# Design review: a minibinder for a putative N-acetylmannosamine-6-phosphate 2-epimerase

The target is the putative N-acetylmannosamine-6-phosphate 2-epimerase of *Staphylococcus aureus*.

Target sequence: MLPHGLIVSCQALADEPLHSSFIMSKMALAAYEGGAVGIRANTKEDILAIKETVDLPVIGIVKRDYDHSDVFITATSKEVDELIESQCEVIALDATLQQRPKETLDELVSYIRTHAPNVEIMADIATVEEAKNAARLGFDYIGTTLHGYTSYTQGQLLYQNDFQFLKDVLQSVDAKVIAEGNVITPDMYKRVMDLGVHCSVVGGAITRPKEITKRFVQVMED

Starting binder sequence: MRELTDEQKKRAVKRILRYRMENTPNPEYAELFAAVQQPEEAGLSADEMFAQALELIRKAGYEEHFERLVENV

Co-folded model of the target and the binder:
Amino acid sequence: MLPHGLIVSCQALADEPLHSSFIMSKMALAAYEGGAVGIRANTKEDILAIKETVDLPVIGIVKRDYDHSDVFITATSKEVDELIESQCEVIALDATLQQRPKETLDELVSYIRTHAPNVEIMADIATVEEAKNAARLGFDYIGTTLHGYTSYTQGQLLYQNDFQFLKDVLQSVDAKVIAEGNVITPDMYKRVMDLGVHCSVVGGAITRPKEITKRFVQVMED
Amino acid sequence: MRELTDEQKKRAVKRILRYRMENTPNPEYAELFAAVQQPEEAGLSADEMFAQALELIRKAGYEEHFERLVENV
Repeated sequence: MLPHGLIVSCQALADEPLHSSFIMSKMALAAYEGGAVGIRANTKEDILAIKETVDLPVIGIVKRDYDHSDVFITATSKEVDELIESQCEVIALDATLQQRPKETLDELVSYIRTHAPNVEIMADIATVEEAKNAARLGFDYIGTTLHGYTSYTQGQLLYQNDFQFLKDVLQSVDAKVIAEGNVITPDMYKRVMDLGVHCSVVGGAITRPKEITKRFVQVMED
Repeated sequence: MRELTDEQKKRAVKRILRYRMENTPNPEYAELFAAVQQPEEAGLSADEMFAQALELIRKAGYEEHFERLVENV
């Protein structure tokens, strides 16, 4: 079971300056020394490097694009197999109602439960309906990760209206809820924890120095 | 930039818009992202999506980042 507290997302894709399993393992070490209780990471290679470096639970994903589907977070059993091999403690996957490239969501949940019965699963959702469906399917954690990142949630931000979407998810399911996406400041982190989430995931606000640097520089540009 | 298929253009646009929306909320990114997911309803070709994305990311100073992203689609 994931601890209560801050999960730090350590991810850098091939187009990002810090793309390196070695760098991601050092990012995780820095997060650990900063008080993080867990890590979210992308790919088997990064997860293995992180697990060799810190003694924290890891939420694993594999980001992979498929033609004719907008589902890209742990979309098929191929990505699930890579994550089982990584020995991450939690597998996170897109749990939206969008069309998937191969297996249905129900089939993937059954696949994980059969092939890795000790691994917990986290649903990345965009809507309350999707949160309820994920709870019905028996996900251990329901994360707000994709809110604002689907065509049918465009323009929505987790912090809008005092995190009203998050409150609606919390009221709609009995499963453990994870706040992820648009948790940008320490005050926002405190707020979502006070609302009753199990833990919160923060990514680029901690782990993308390029973007953090641009926020400082941009205040001087006219 | 190398020559891209329509699917590669769509993928590149989706990836850069996801990245930009993760780091800087902006209605223009969200609107184009939604249009890319439903191109027939939006009436946008792959070339038009790519041109619109390129315009937005040039204004933001992200052209070099986008070039690296395009190399990986």

Every structure and binding effect described here is a computational prediction rather than a measurement.

## 1. Ala30 and Met49

The first variant has serine in place of Ala30, which grazes target Gln154 and Gly155, and phenylalanine in place of Met49, which has no steady target contact. With this pair, predicted binding gets far worse, so the starting binder remains the parent sequence. No reliable bound arrangement emerges, and the sparse original contacts do not explain why.

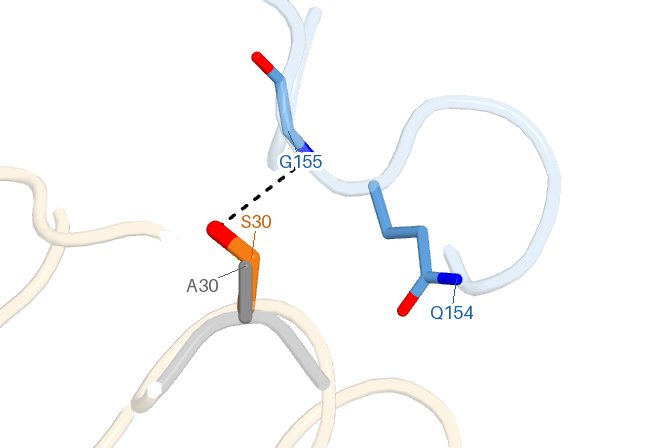
Serine (orange) in place of Ala30 (gray), with target Gln154 and Gly155 (blue). Here and below, any dashes link polar atoms that lie close in one sampled model; the text goes by what most predictions agree on, which may be fewer bonds.

## 2. Glu7

Serine goes in place of Glu7, a helix 1 residue close to target Asp67. Under this edit, predicted binding is slightly better. Ser7 hydrogen-bonds to that aspartate, and relief of repulsion between two acids probably contributes. The edit joins the parent sequence.

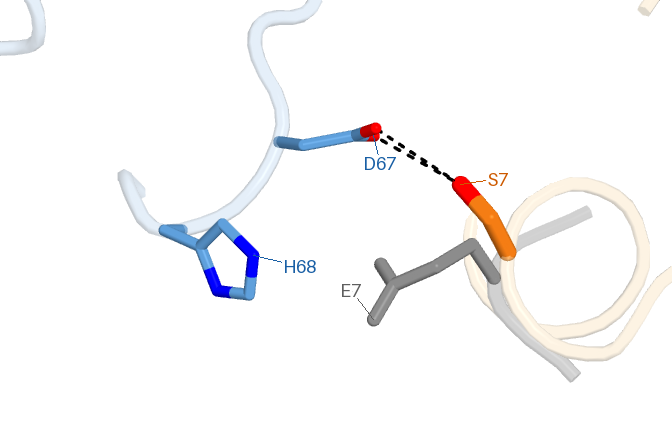
Serine in place of Glu7, with target Asp67 and His68.

## 3. Tyr19 and Leu69

This variant has tryptophan in place of Tyr19 and arginine in place of Leu69. The tyrosine lies against target Glu16, Arg208 and Glu211, hydrogen-bonding to the last, while the leucine rests on target Asp15. According to the structural model, the edits greatly decrease binding, and both are dropped. The binder's placement becomes uncertain. Losing the tyrosine hydroxyl may matter, but either edit could be responsible.

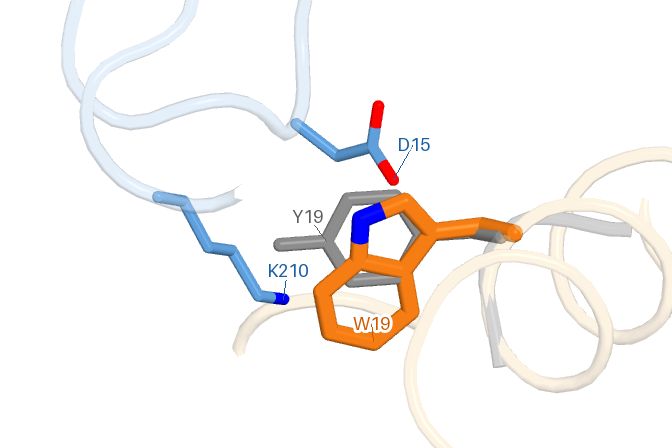
Tryptophan in place of Tyr19, with the old binder laid onto the new pose and target Asp15 and Lys210 drawn.

## 4. Tyr62 and His65

Helix 4 takes tryptophan in place of both Tyr62 and His65. Tyr62 contacts target Lys210 and Lys214 and hydrogen-bonds to Glu211; His65 hydrogen-bonds to target Asp15 and Lys210. If the binder undergoes these edits, its complex is expected to form far less readily, so neither is kept. No dependable pose remains, perhaps because the bulky rings cannot reproduce those hydrogen bonds.

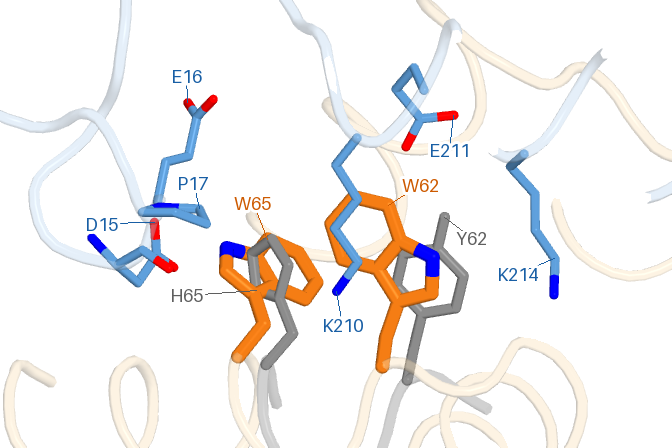
Tryptophans in place of Tyr62 and His65, with target Asp15, Lys210, Glu211 and Lys214.

## 5. Arg18 and Glu22

Tyrosine goes in place of Arg18, which pairs with target Asp65 and leans on Phe72. Tryptophan goes in place of Glu22, which pairs with target Arg208 and leans on Tyr149. When it comes to these edits, predicted binding gets far worse, and the parent sequence stands. The new contacts are uncertain, but neutral rings cannot form either salt bridge, a plausible cause.

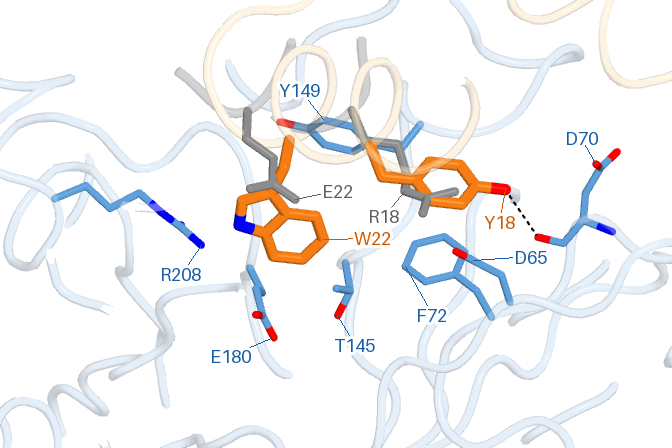
Tyrosine in place of Arg18 and tryptophan in place of Glu22, with target Asp65, Phe72, Tyr149 and Arg208.

## 6. His65

Alanine in place of His65 removes the ring linking target Asp15 and Lys210. Under this single edit, computed binding is far worse, and histidine stays. The binder has no well-defined position, which suggests that the ring's hydrogen bonds, its packing or both help anchor helix 4.

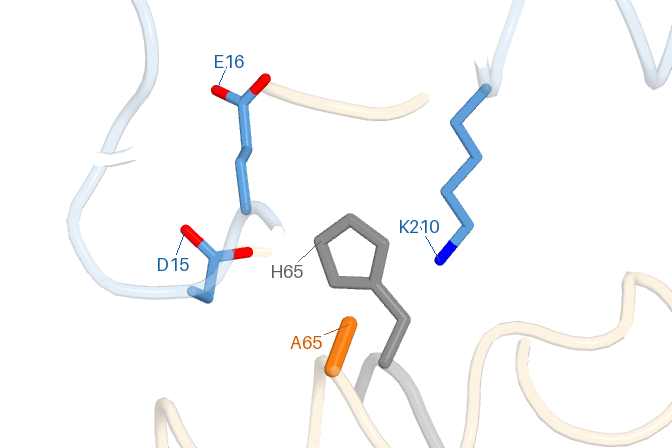
Alanine in place of His65, with target Asp15, Glu16 and Lys210.

## 7. Asn23 and Pro25

Phenylalanine goes in place of Asn23, which touches target Glu211 and makes a backbone hydrogen bond to target Arg215. Aspartate goes in place of Pro25, a loop residue against target Leu157. According to the model, the pair decreases binding, and it is set aside.

Phe23 reaches target Gly204, Arg208 and Glu211, and Asp25 still meets the leucine. However, binder Tyr19 and Glu22 lose their packing against target Arg208 and Tyr149, respectively. The ring may disturb its neighbours, or the charge may suit leucine poorly.

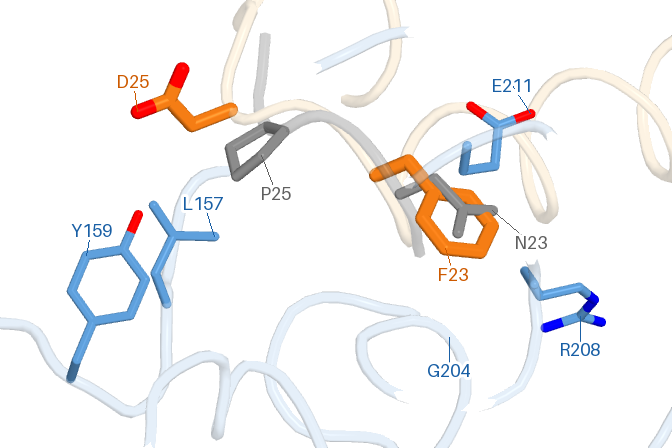
Phenylalanine in place of Asn23 and aspartate in place of Pro25, with target Leu157, Gly204, Arg208 and Glu211.

## 8. Lys14

This variant has arginine in place of Lys14, the salt-bridge partner of target Asp70. If the binder takes this edit, its complex is predicted to form about as readily. Arginine keeps the bridge while nearby contacts shift both ways, so either positive side chain seems adequate. The parent sequence keeps lysine.

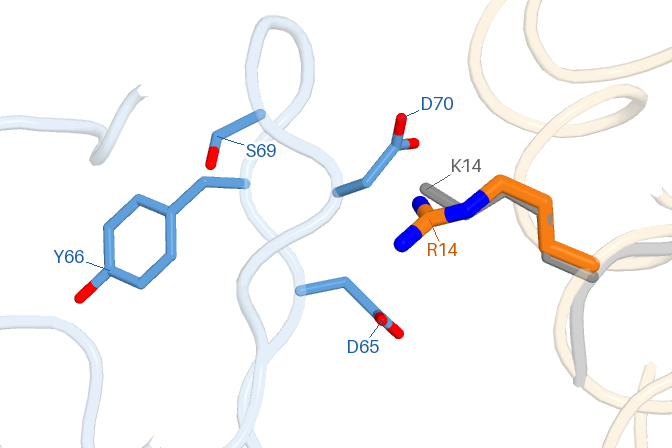
Arginine in place of Lys14, with target Asp65, Tyr66, Ser69 and Asp70.

## 9. Ala30 and Phe33

Helix 2 takes serine in place of Ala30, at the edge of target Gln154 and Gly155, and tyrosine in place of Phe33, which lies on target Tyr149. With these edits, predicted binding gets slightly better, and both carry forward.

Their contacts hardly change, leaving the gain unexplained and credited to neither alone. Serine's acceptance here points suspicion in the first variant toward binder Phe49.

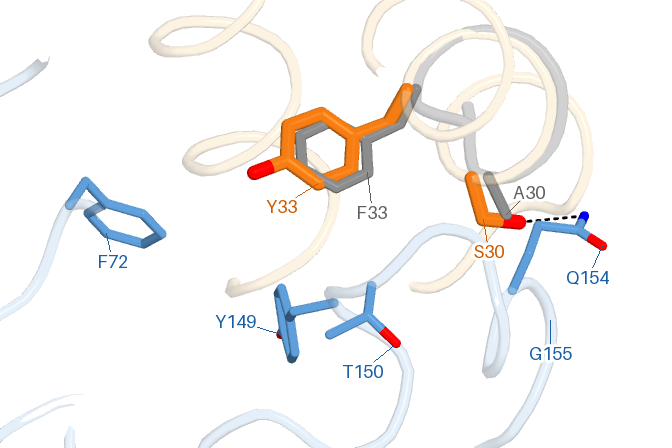
Serine in place of Ala30 and tyrosine in place of Phe33, with target Tyr149, Gln154 and Gly155.

## 10. Leu69

Valine goes in place of Leu69, the helix 4 residue resting on target Asp15. Under this edit, modelled binding is better, and valine enters the parent sequence. It touches the same aspartate. A shorter side chain may fit more easily, though the contacts reveal no reason.

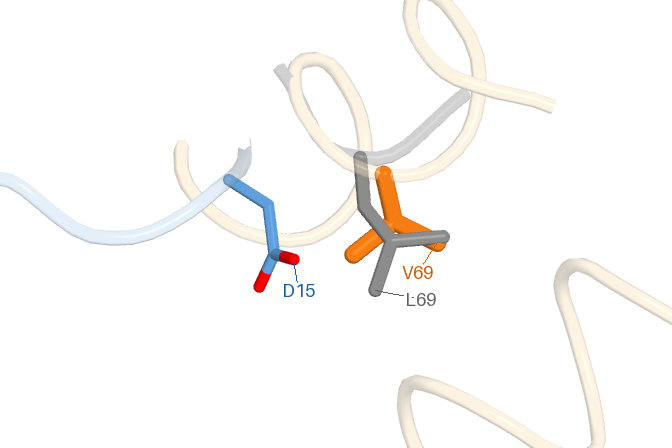
Valine in place of Leu69, with target Asp15.

## 11. His65

This variant has leucine in place of His65, the hydrogen-bond partner of target Asp15 and Lys210. According to the structural model, the edit decreases binding, so it is not kept.

Leucine still covers the aspartate but makes neither hydrogen bond, the likely cost. Farther away, binder Pro25, Ser30 and Gln37 lose contacts, while new backbone hydrogen bonds reach target Tyr149 and Lys214.

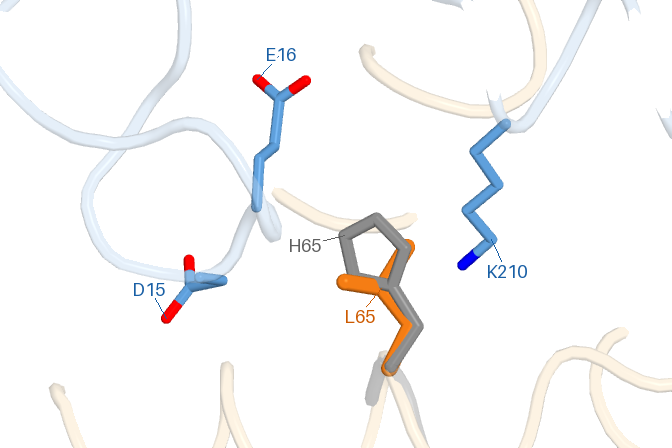
Leucine in place of His65, with target Asp15, Glu16 and Lys210.

## 12. Ser7 and Pro27

Lysine goes in place of Ser7, which hydrogen-bonds to target Asp67, and leucine in place of Pro27, which brushes target Gln154. If the binder undergoes both edits, its complex is expected to form less readily. The parent sequence is unchanged.

Lys7 forms a salt bridge with the aspartate and Leu27 meets target Gly155, but binder Glu22, Ser30 and Gln37 lose contacts. Removing proline may shift helix 2, although neither edit is tested alone.

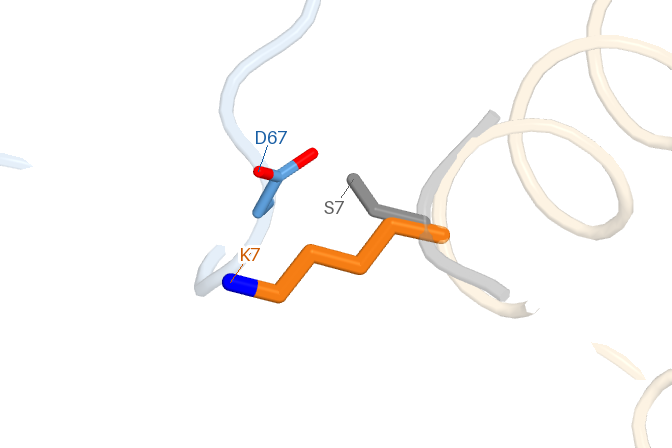
Lysine in place of Ser7, with target Asp67.

## 13. Arg11 and His65

Tyrosine goes in place of Arg11, which lies against target Asp65 and pairs with Asp67. Lysine goes in place of His65, between target Asp15 and Lys210. When it comes to this pair, predicted binding gets far worse, and both edits are discarded. The resulting pose cannot be trusted. A lost salt bridge or repulsion from target Lys210 could each contribute.

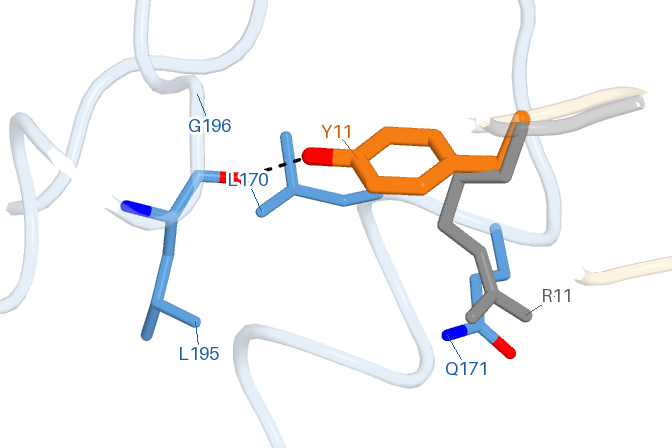
Tyrosine in place of Arg11, with the old binder laid onto the new pose and target Leu170, Gln171, Leu195 and Gly196 drawn.

## 14. Tyr62 and His65

This variant has glutamate in place of Tyr62, which contacts target Lys210, Glu211 and Lys214, and leucine in place of His65, which links target Asp15 and Lys210. Under these edits, predicted binding is essentially unaffected, and the parent sequence is retained.

Glu62 forms salt bridges with both lysines, despite sitting near target Glu211, and Leu65 rests on target Asp15. Binder Arg15 switches from target Asp65 to Asp15 and Glu16. Since the leucine alone is unfavorable, the new charge pairs may offset its cost.

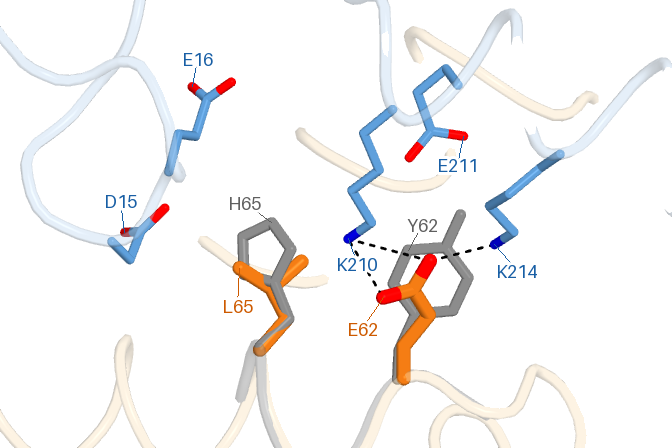
Glutamate in place of Tyr62 and leucine in place of His65, with target Asp15, Lys210, Glu211 and Lys214.

## What the predictions favor

The best design is variant 10, which carries Ser7, Ser30, Tyr33 and Val69. Its modelled interface is confident, and its predicted binding is far better than the starting binder's.

Final sequence: MRELTDSQKKRAVKRILRYRMENTPNPEYSELYAAVQQPEEAGLSADEMFAQALELIRKAGYEEHFERVVENV

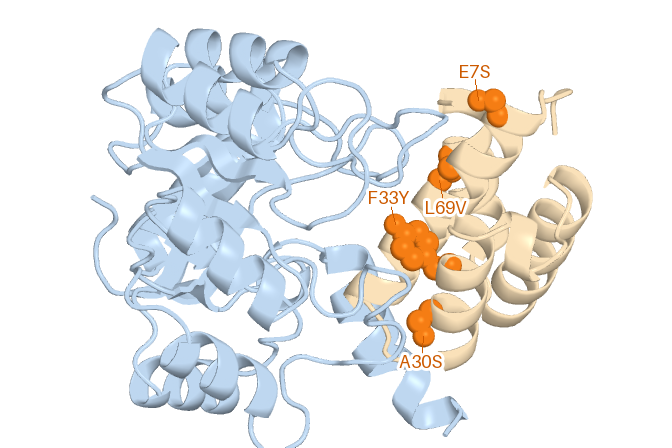
The whole final complex, with the target pale blue, the binder pale orange and side chains that differ from the start as orange spheres.

On binder helix 1, the predictions favor positive side chains at 11, 14, 15 and 18, facing the target's acidic Asp65, Asp67 and Asp70. Lysine or arginine serves at 14, and serine is slightly preferred to glutamate at 7. Binder Tyr19, Arg20 and Glu22 supply polar partners for target Glu211 and Arg208.

Against the target loop from Tyr149 to Leu157, the favored binder presents Met21, Pro25, a small residue at 30 and an aromatic ring at 33. On helix 4, valine is preferred to leucine at 69, and His65 links target Asp15 and Lys210. Leucine at 65 breaks even only alongside binder Glu62.

The predictions argue against alanine at 65 and against the tested pairs that put new aromatic rings at binder positions 11, 18, 19, 22, 23, 49, 62 or 65. They also disfavor Lys7 with Leu27. These paired results leave the individual edits' roles unresolved.